Engineer: What surface of general stress protein CsbD does this antibody Fv cover?

The target is: MENNKLTLHAPWEEVKEKIKERVIGLTDEDLAYEEGHEDALLDRLARKMNRSTEEVKQFIESISFNKDIAS

The starting Fv is: VH: QVQLQQSGPRLVRPSQTLSLTCAISGDSVTNSDVIWSWIRQSPSRGLEWLGRTYYSSKWINDYAVSVKSRITVNPDTSRNQFTLQLNSVTPEDTALYYCARVRHDKDNVMAQHIDYWGQGTLVTVSS VL: QSALTQPASVSGSPGQSITISCTGTSSDSSKNMIVNWYQQHPDKAPKVLLYETSKRASGVSSRFSGSKSGNTASLTISGLQAEDQADYHCSSYDFSLGLVFGGGTKLTVL

Predicted structure:
Amino acid sequence: MENNKLTLHAPWEEVKEKIKERVIGLTDEDLAYEEGHEDALLDRLARKMNRSTEEVKQFIESISFNKDIAS
Amino acid sequence: QVQLQQSGPRLVRPSQTLSLTCAISGDSVTNSDVIWSWIRQSPSRGLEWLGRTYYSSKWINDYAVSVKSRITVNPDTSRNQFTLQLNSVTPEDTALYYCARVRHDKDNVMAQHIDYWGQGTLVTVSS
Amino acid sequence: QSALTQPASVSGSPGQSITISCTGTSSDSSKNMIVNWYQQHPDKAPKVLLYETSKRASGVSSRFSGSKSGNTASLTISGLQAEDQADYHCSSYDFSLGLVFGGGTKLTVL
């Protein structure tokens, strides 16, 4: 957890909606997450997005900074 | 059979707004299984994705970083079409503009491809 | 520049086979990329040839085939015909950039 598994700069619900705007076809179930359970989220998204968990983590953390992209 | 028919002006002056329309036949702009996109083509940049809109319980838009400060893509359900507006154009926006329908694989969200293209509209931005 | 690299041109004679490559610029992302191919004749809109790396669109001849190895996708055209002379574009979806395209390959049939 402290080892920067997922460092967010906005509330998860806001980040989740931005992810859904960028990646068509992800559901709320795909994006189910509680702090402390980052591994499950990252593994699930890595499988669905056909990417490594590190790539998914970087994507999510990047989205959490960016307020301008989809709206 | 799906067809995308484009319309709009071919000459736009610098600093003005480029506006194009894509009329859809054989499908509905509200079809939630597909995505409605704009792409442009120029000799210097090749094919370049600009942005999209699609419907999933609400309208969801996304735009390329290179144009996101100037672009709007809007659906028009009453006319079964979608539009492109690109503000504050410069000669570097001169290109052949295409609308497109994008289909994705329901089992792999990263598998997306364009299955129908509009006929193209050459837009020249010049004084 | 383009996130996908294609040769600018390739040529072949009628009846031959040719291959057009499409290489991603990041080995991790490119290893997992799913590539589509579009054919564009002069003054025409592109049309889909292959999607999901190797699936042929409806009505596309079996002379067109696709494959991928590592970060490179390939379009192979067997039994070249004059009407195959066109521009060929590879494309993939990137969750950070959206739809991305290669620079295009001009195929000349001599």
């Amino acid at each position: 957890m402290e080892n920067n598994k997922l460092t967010l700069h906005a509330p998860w619900e806001e980040v989740k909606e931005k992810i859904k705007e960028r990646v068509i076809g992800l559901t709320d179930e795909d994006l189910a997450y509680e702090e402390g359970h980052e591994d499950a989220l990252l593994d699930r998204l890595a499988r669905k997005m056909n990417r490594s968990t590190e790539e998914v983590k970087q994507f999510i953390e990047s989205i959490s900074f960016n307020k301008d992209i989809a709206s | 059979q799906v067809q995308l028919q484009q319309s709009g002006p071919r000459l736009v002056r610098p600093s003005q707004t480029l506006s194009l329309t894509c009329a859809i036949s054989g499908d509905s702009v509200t079809n939630s299984d597909v995505i409605w996109s704009w792409i442009r083509q120029s000799p210097s940049r090749g094919l370049e994705w600009l942005g999209r809109t699609y419907y999933s319980s609400k309208w969801i838009n996304d735009y390329a970083v290179s144009v996101k400060s100037r672009i709007t893509v809007n659906p028009d359900t009453s006319r079964n079409q979608f539009t492109l507006q690109l503000n504050s154009v410069t000669p570097e926006d001169t290109a052949l503009y295409y609308c497109a329908r994008v289909r994705h694989d329901k089992d792999n969200v990263m598998a997306q491809h364009i299955d129908y293209w509009g006929q193209g509209t050459l837009v020249t931005v010049s004084s | 520049q383009s996130a996908l690299t294609q040769p600018a041109s390739v040529s072949g004679s009628p009846g031959q086979s040719i291959t057009i490559s499409c290489t991603g610029t990041s080995s991790d992302s490119s290893k997992n990329m799913i590539v589509n191919w579009y054919q564009q004749h002069p003054d025409k809109a592109p049309k889909v040839l292959l999607y999901e790396t190797s699936k042929r669109a409806s009505g596309v001849s079996s002379r067109f085939s696709g494959s991928k190895s590592g970060n490179t996708a390939s379009l192979t055209i067997s039994g070249l015909q004059a009407e195959d002379q066109a521009d060929y574009h590879c494309s993939s979806y990137d969750f950070s950039l959206g739809l991305v395209f290669g620079g295009g390959t001009k195929l000349t049939v001599l």

Analyst: It covers the target loop around Ile24, the helical residues Glu17, Glu21 and Arg22, and a second patch including Met49, Arg51, Glu55 and Phe59. Numbering is sequential along each chain and follows no antibody scheme. All structures and binding effects here are computed predictions, not measurements.

Engineer: If the first step made heavy-chain Tyr54 to His and light-chain Ser96 to Ala, would binding suffer?

Analyst: No, predicted binding improves, and this becomes the current lead. His54 rests against target Ile24 as tyrosine did. Ser96 only grazed target Arg22, whereas Ala96 hydrogen-bonds to it through its own backbone. Heavy-chain Lys68 loses a bond to target Asp68. Either substitution could account for the gain.

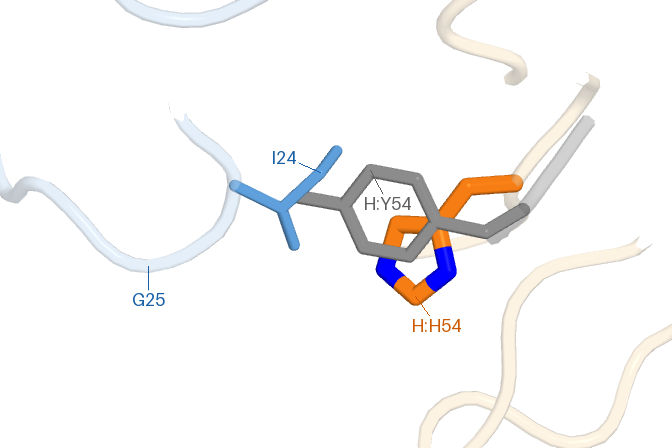
Heavy-chain Tyr54 to His, with the old side chain gray, the new one orange, and target Ile24 and Gly25 blue. Throughout, dashed lines are the polar contacts of just the one model drawn; a bond that most other predictions lack is treated as absent in the text.

Engineer: Summarise the consequence of heavy-chain His54 to Asn with light-chain Tyr93 to Asp.

Analyst: Essentially unaltered binding is predicted, so the lead stays. Asn54 still meets target Ile24. Asp93 gives up tyrosine's hydrogen bond to the target Arg22 backbone, but heavy-chain Val109 gains contact with target Lys48 and Met49, which may compensate.

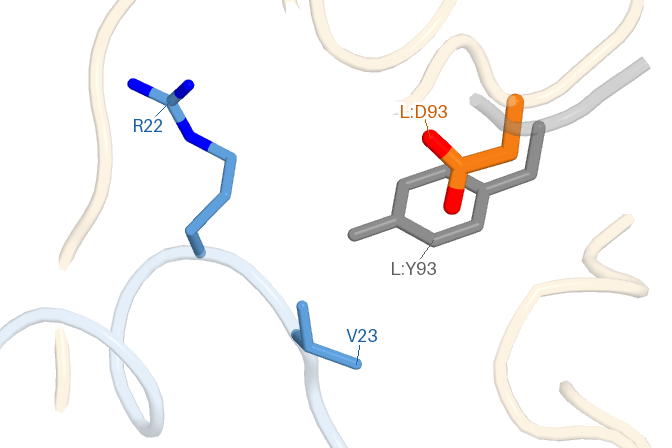
Light-chain Tyr93 to Asp, with target Arg22 and Val23.

Engineer: Should heavy-chain Arg52 to Tyr with light-chain Asp28 to Leu be avoided?

Analyst: Yes, modelled binding drops. Arg52 hydrogen-bonds to the backbone of target Glu21 and Arg22, while tyrosine keeps only the Glu21 bond. Leu28 loses just a faint contact with target Glu55, so arginine's branched hydrogen-bonding tip is probably the greater loss.

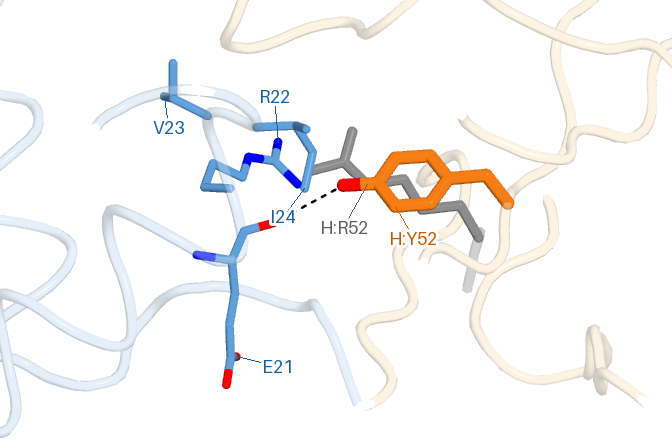
Heavy-chain Arg52 to Tyr, with target Glu21 through Ile24.

Engineer: Judge heavy-chain Lys58 to Leu plus Val109 to Phe: does binding drop?

Analyst: Yes, it is predicted to drop sharply. In the lead, Lys58 forms a salt bridge with target Glu17, and Val109 nestles against target Val23, Gly25 and Leu26. The variant cannot be placed reliably, so blaming lost charge and added bulk is an inference.

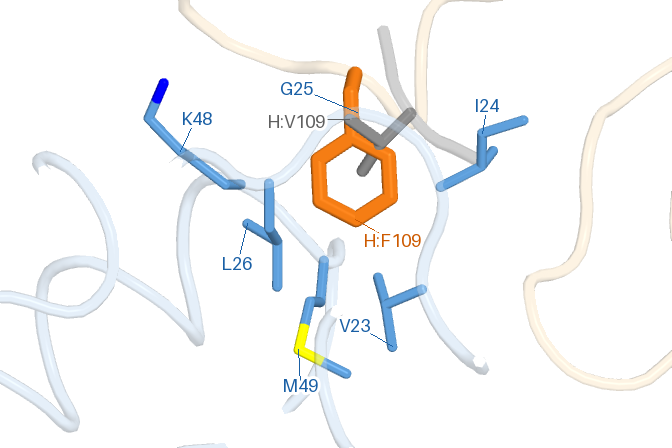
Heavy-chain Val109 to Phe, with target Val23 through Leu26, Lys48 and Met49.

Engineer: If light-chain Asp94 to Tyr and Phe95 to Val were made, would binding suffer?

Analyst: No, it is expected to hold steady, and neither is kept. Tyr94 forfeits a salt bridge to target Arg51. The smaller Val95 retains target Phe59 but loses Met49 and Arg51. New heavy-chain Val109 contacts with target Lys48 and Met49 may offset this.

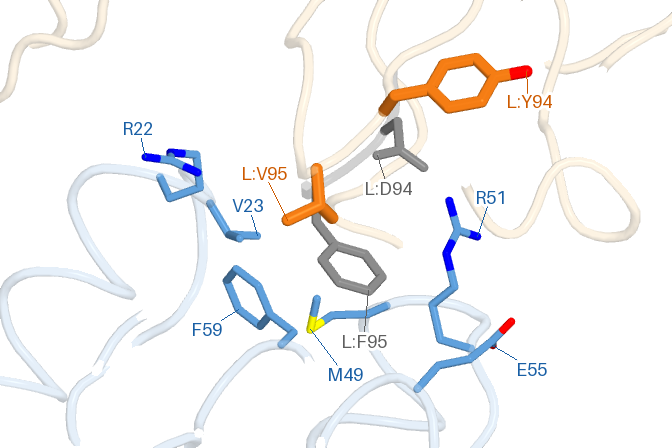
Light-chain Phe95 to Val and Asp94 to Tyr, with target Met49, Arg51 and Phe59.

Engineer: Summarise the effect of heavy-chain Val109 to Met with light-chain Asp28 to Arg.

Analyst: Reduced predicted binding. Met109 reaches target Lys48 and Met49 but leaves Gly25, while Arg28 brings positive charge near target Arg51. Light-chain Tyr93 also loses its bond to target Arg22. This step cannot separate those effects.

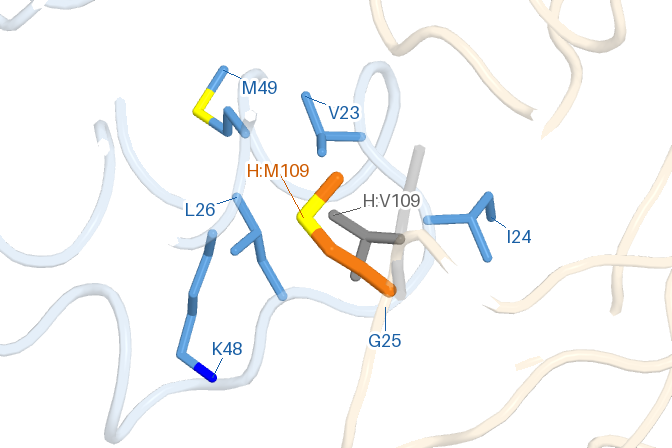
Heavy-chain Val109 to Met, with target Gly25, Lys48 and Met49.

Engineer: Should heavy-chain Arg52 to Lys plus Met110 to His be avoided?

Analyst: Yes, computed binding falls. Lys52 keeps the charge and the bond to target Glu21, but loses Arg22 and Ile24. His110 stays against target Met49 and adds a bond to its backbone. That suggests charge alone cannot replace arginine at 52.

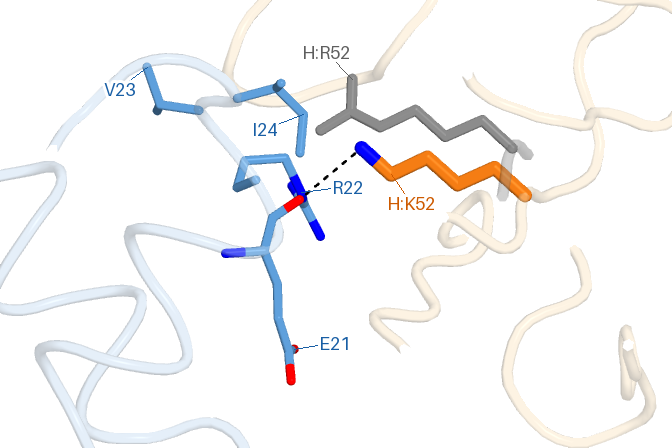
Heavy-chain Arg52 to Lys, with target Glu21 through Ile24.

Engineer: Judge light-chain Asp28 to His alone: does binding drop?

Analyst: No, it holds steady in the model, and the lead is unchanged. A glancing contact with target Glu55 gives way to one with Arg51, as might be expected at the rim of an interface.

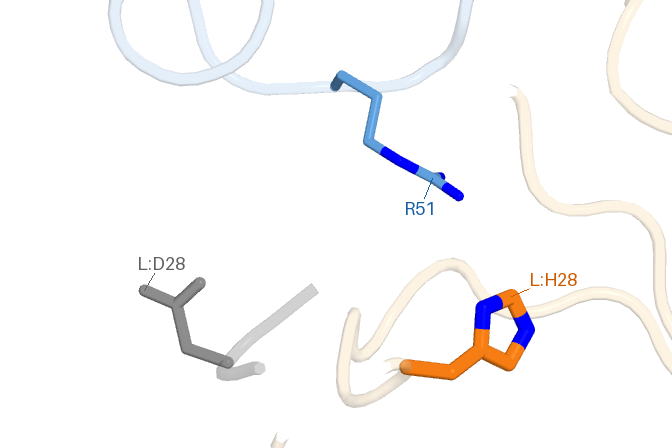
Light-chain Asp28 to His near target Arg51, with the old binder overlaid on the new pose.

Engineer: Would binding suffer with heavy-chain His54 to Ile and light-chain Asp28 to Leu?

Analyst: No, the prediction is about level, and neither carries forward. Ile54 maintains contact with target Ile24, Leu28 has no lasting partner, and heavy-chain Lys58 switches its salt bridge from target Glu17 to Glu21. Tolerance of Leu28 here further implicates heavy-chain Arg52 to Tyr in the earlier drop.

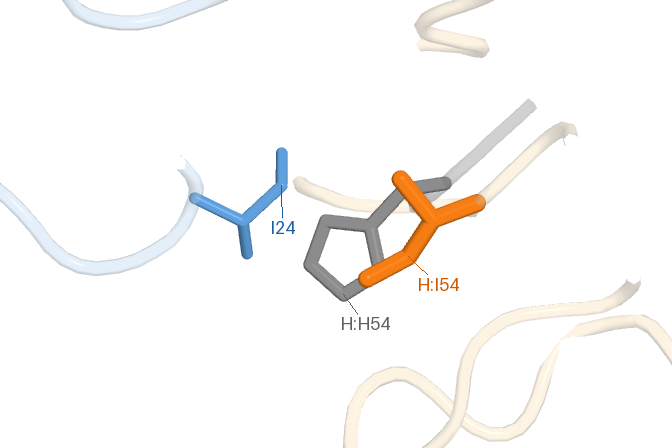
Heavy-chain His54 to Ile, with target Ile24.

Engineer: Summarise the consequence of heavy-chain His54 to Pro plus Val109 to Ala.

Analyst: Greatly reduced predicted binding, with no trustworthy arrangement of the complex. Proline may distort the binder loop facing target Ile24, and alanine may be too small to fill the space beside target Val23, Gly25 and Leu26. Neither cause is isolated.

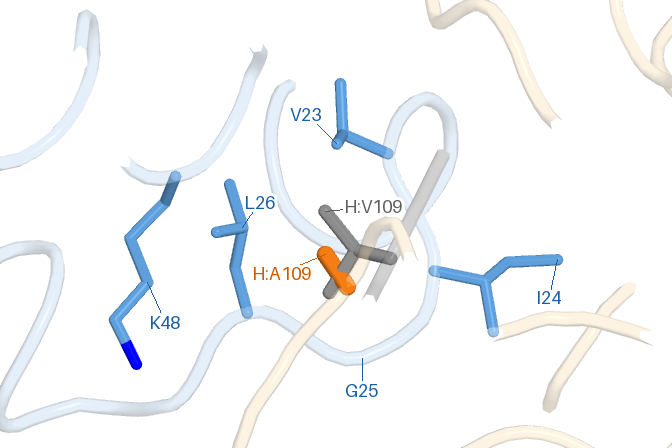
Heavy-chain Val109 to Ala, with target Val23 through Leu26 and Lys48.

Engineer: Should heavy-chain Ile60 to Leu plus Asn61 to Pro be avoided?

Analyst: Not necessarily; the step is predicted to be neutral, though it is not adopted. Leu60 lies against target Ile24 where isoleucine met Glu21, and position 61 remains marginal. Heavy-chain Arg52 loses its bond to target Arg22, perhaps balanced by one from light-chain Asn32 to target Asn50.

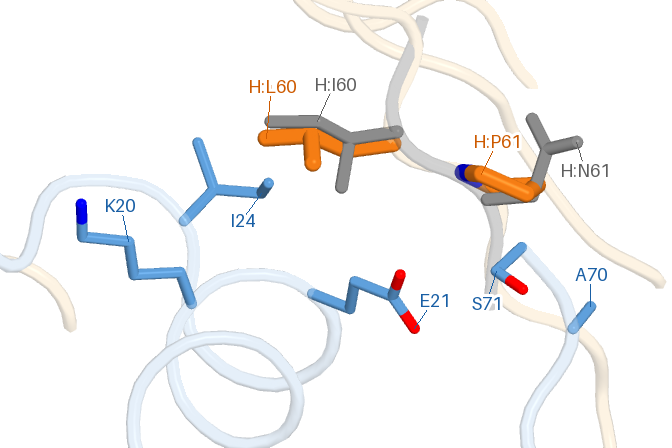
Heavy-chain Ile60 to Leu and Asn61 to Pro, with target Glu21, Ile24 and Ser71.

Engineer: Judge heavy-chain His54 to Ile plus His104 to Asp: does binding drop?

Analyst: Yes, in the model it does. Ile54 keeps target Ile24, but Asp104 largely loses histidine's contact with it, and heavy-chain Arg52 loses its bond to target Arg22. Since Ile54 was tolerated before, the likelier cause is a short, charged side chain beside a hydrophobic one.

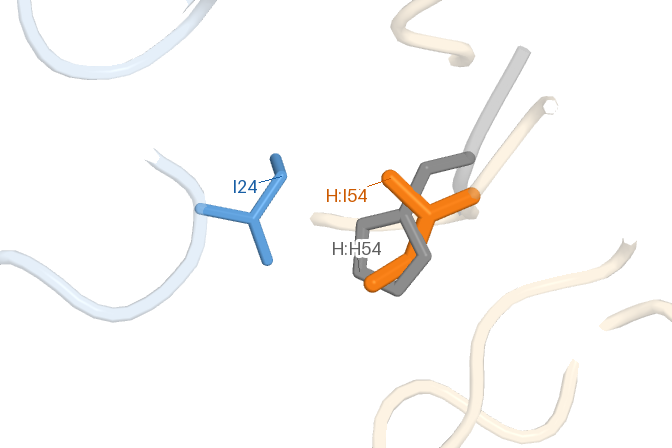
Heavy-chain His54 to Ile, beside target Ile24.

Engineer: If heavy-chain Val109 to Phe were made alone, would binding suffer?

Analyst: Yes, it is predicted to suffer. The ring touches target Gly25 and Leu26 but loses Val23, suggesting a poorer fit than compact valine. The drop is smaller than with heavy-chain Lys58 to Leu included, so that substitution probably carried its own cost.

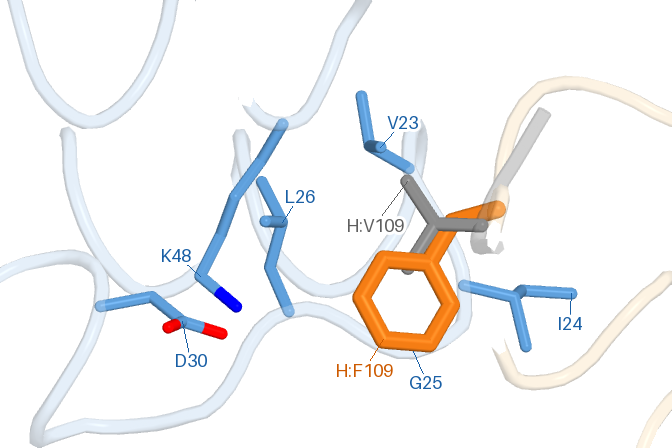
Heavy-chain Val109 to Phe, with target Val23 through Leu26, Asp30 and Lys48.

Engineer: Summarise the effect of heavy-chain His104 to Phe.

Analyst: Enhanced predicted binding, and Phe104 joins the current lead. It keeps target Ile24 and extends to Gly25, while heavy-chain Val109 gains packing with target Lys48 and Met49 and a backbone-to-backbone hydrogen bond with Lys48. The larger, nonpolar ring seems to cover this loop better.

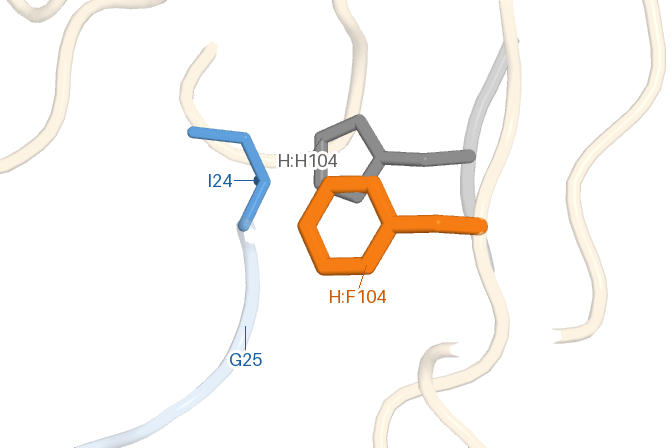
Heavy-chain His104 to Phe, with target Ile24 and Gly25.

Engineer: Should heavy-chain Val109 to Glu plus Met110 to Trp be avoided?

Analyst: Yes, expected binding drops. Glu109 hydrogen-bonds to the backbone of target Ile24 and Gly25 but abandons Leu26, Lys48 and Met49. Trp110 shifts from target Met49 to Asn50, and heavy-chain Lys58 loses its salt bridge. The new polar bonds apparently cannot repay those losses.

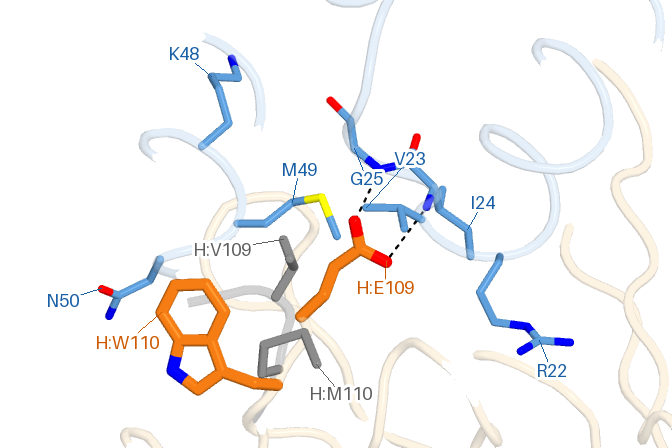
Heavy-chain Val109 to Glu and Met110 to Trp near target Ile24, Gly25, Met49 and Asn50, with the old binder overlaid on the new pose.

Engineer: Judge heavy-chain Ile35 to Gln with light-chain Ser29 to Arg: does binding drop?

Analyst: Yes, computed binding declines. Gln35 still touches target Ile24 but is more polar. Arg29 trades serine's hydrogen bond with target Glu55 for a place against target Arg51, where the charges may repel. Heavy-chain Arg52 also loses its bond to target Arg22. Either substitution could be responsible.

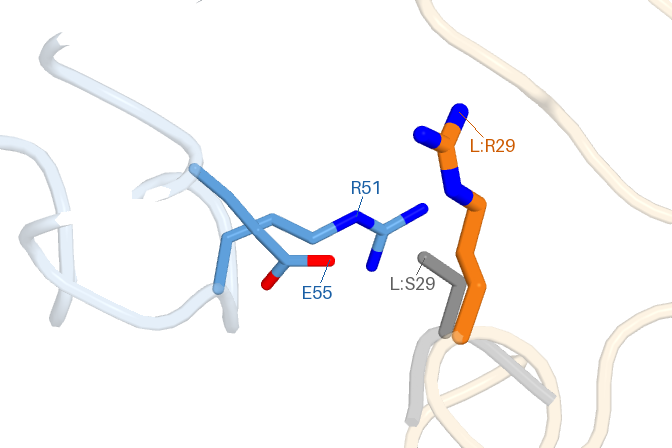
Light-chain Ser29 to Arg, with target Arg51 and Glu55.

Engineer: Would binding suffer with heavy-chain Ile60 to Leu and light-chain Phe95 to Leu?

Analyst: No, it is predicted to improve, and both enter the current lead. Leu60 keeps target Ile24 and exchanges Glu21 for Lys20. Leu95 retains target Met49 and Phe59, and its backbone bonds to Arg22. It releases target Arg51, which heavy-chain Met110 and light-chain Asn32 pick up, although light-chain Ser29 and Asn32 lose hydrogen bonds. Leu60 appeared in a neutral pair, hinting at Leu95, but neither is tested alone.

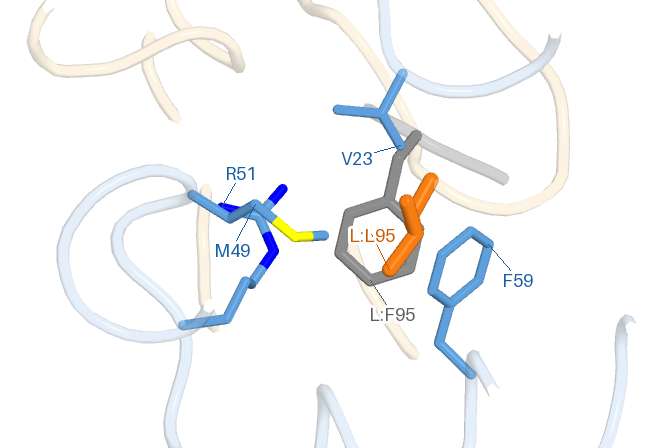
Light-chain Phe95 to Leu, with target Val23, Met49, Arg51 and Phe59.

Engineer: Summarise the consequence of heavy-chain His54 to Tyr plus Asp105 to Ser.

Analyst: Reduced binding is predicted. Tyr54 still meets target Ile24, and position 105 has no stable target contact either way. However, heavy-chain Leu60 loses target Ile24, and heavy-chain Val109 loses target Val23. Tyrosine may crowd its neighbours, or serine may alter its own loop; the contacts do not settle which.

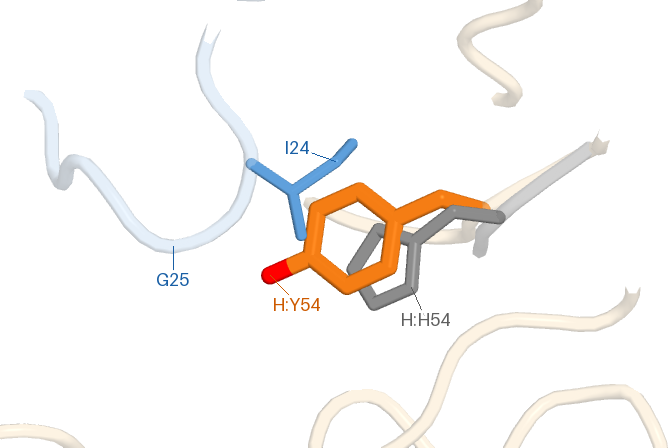
Heavy-chain His54 to Tyr, with target Ile24 and Gly25.

Engineer: Which design is best overall?

Analyst: The one carrying heavy-chain Tyr54 to His, Ile60 to Leu and His104 to Phe, with light-chain Phe95 to Leu and Ser96 to Ala. Its predicted binding is far better than the start's, and its interface is modelled with confidence.

Its sequence is: VH: QVQLQQSGPRLVRPSQTLSLTCAISGDSVTNSDVIWSWIRQSPSRGLEWLGRTHYSSKWLNDYAVSVKSRITVNPDTSRNQFTLQLNSVTPEDTALYYCARVRFDKDNVMAQHIDYWGQGTLVTVSS VL: QSALTQPASVSGSPGQSITISCTGTSSDSSKNMIVNWYQQHPDKAPKVLLYETSKRASGVSSRFSGSKSGNTASLTISGLQAEDQADYHCSSYDLALGLVFGGGTKLTVL

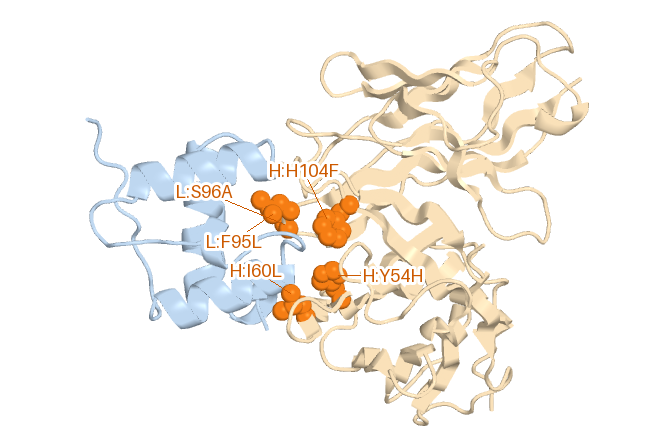
The whole final complex, with the target pale blue, the binder pale orange and side chains that differ from the start as orange spheres.

Engineer: What does this target want from a binder?

Analyst: The predictions favor largely nonpolar cover around target Ile24, supplied by heavy-chain Ile35, His54, Leu60 and Phe104, with the clearest evidence for Phe104. Position 54 also appears to accept Asn or Ile. They favor compact heavy-chain Val109 between target Val23 and Met49, and hydrophobic heavy-chain Met110 and light-chain Leu95 against target Met49.

Among polar contacts, they favor heavy-chain Arg52 bonding to the backbone of target Glu21 and Arg22, and a positive heavy-chain Lys58 near target Glu17. Heavy-chain Asp62 pairs with target Arg22, though no step varies it.

They disfavor replacing heavy-chain Arg52 or Val109, since every variant doing so fares worse. On weaker evidence from paired substitutions, they also argue against Pro or Tyr at heavy-chain 54, Asp at heavy-chain 104, and arginine at light-chain 28 or 29, near target Arg51.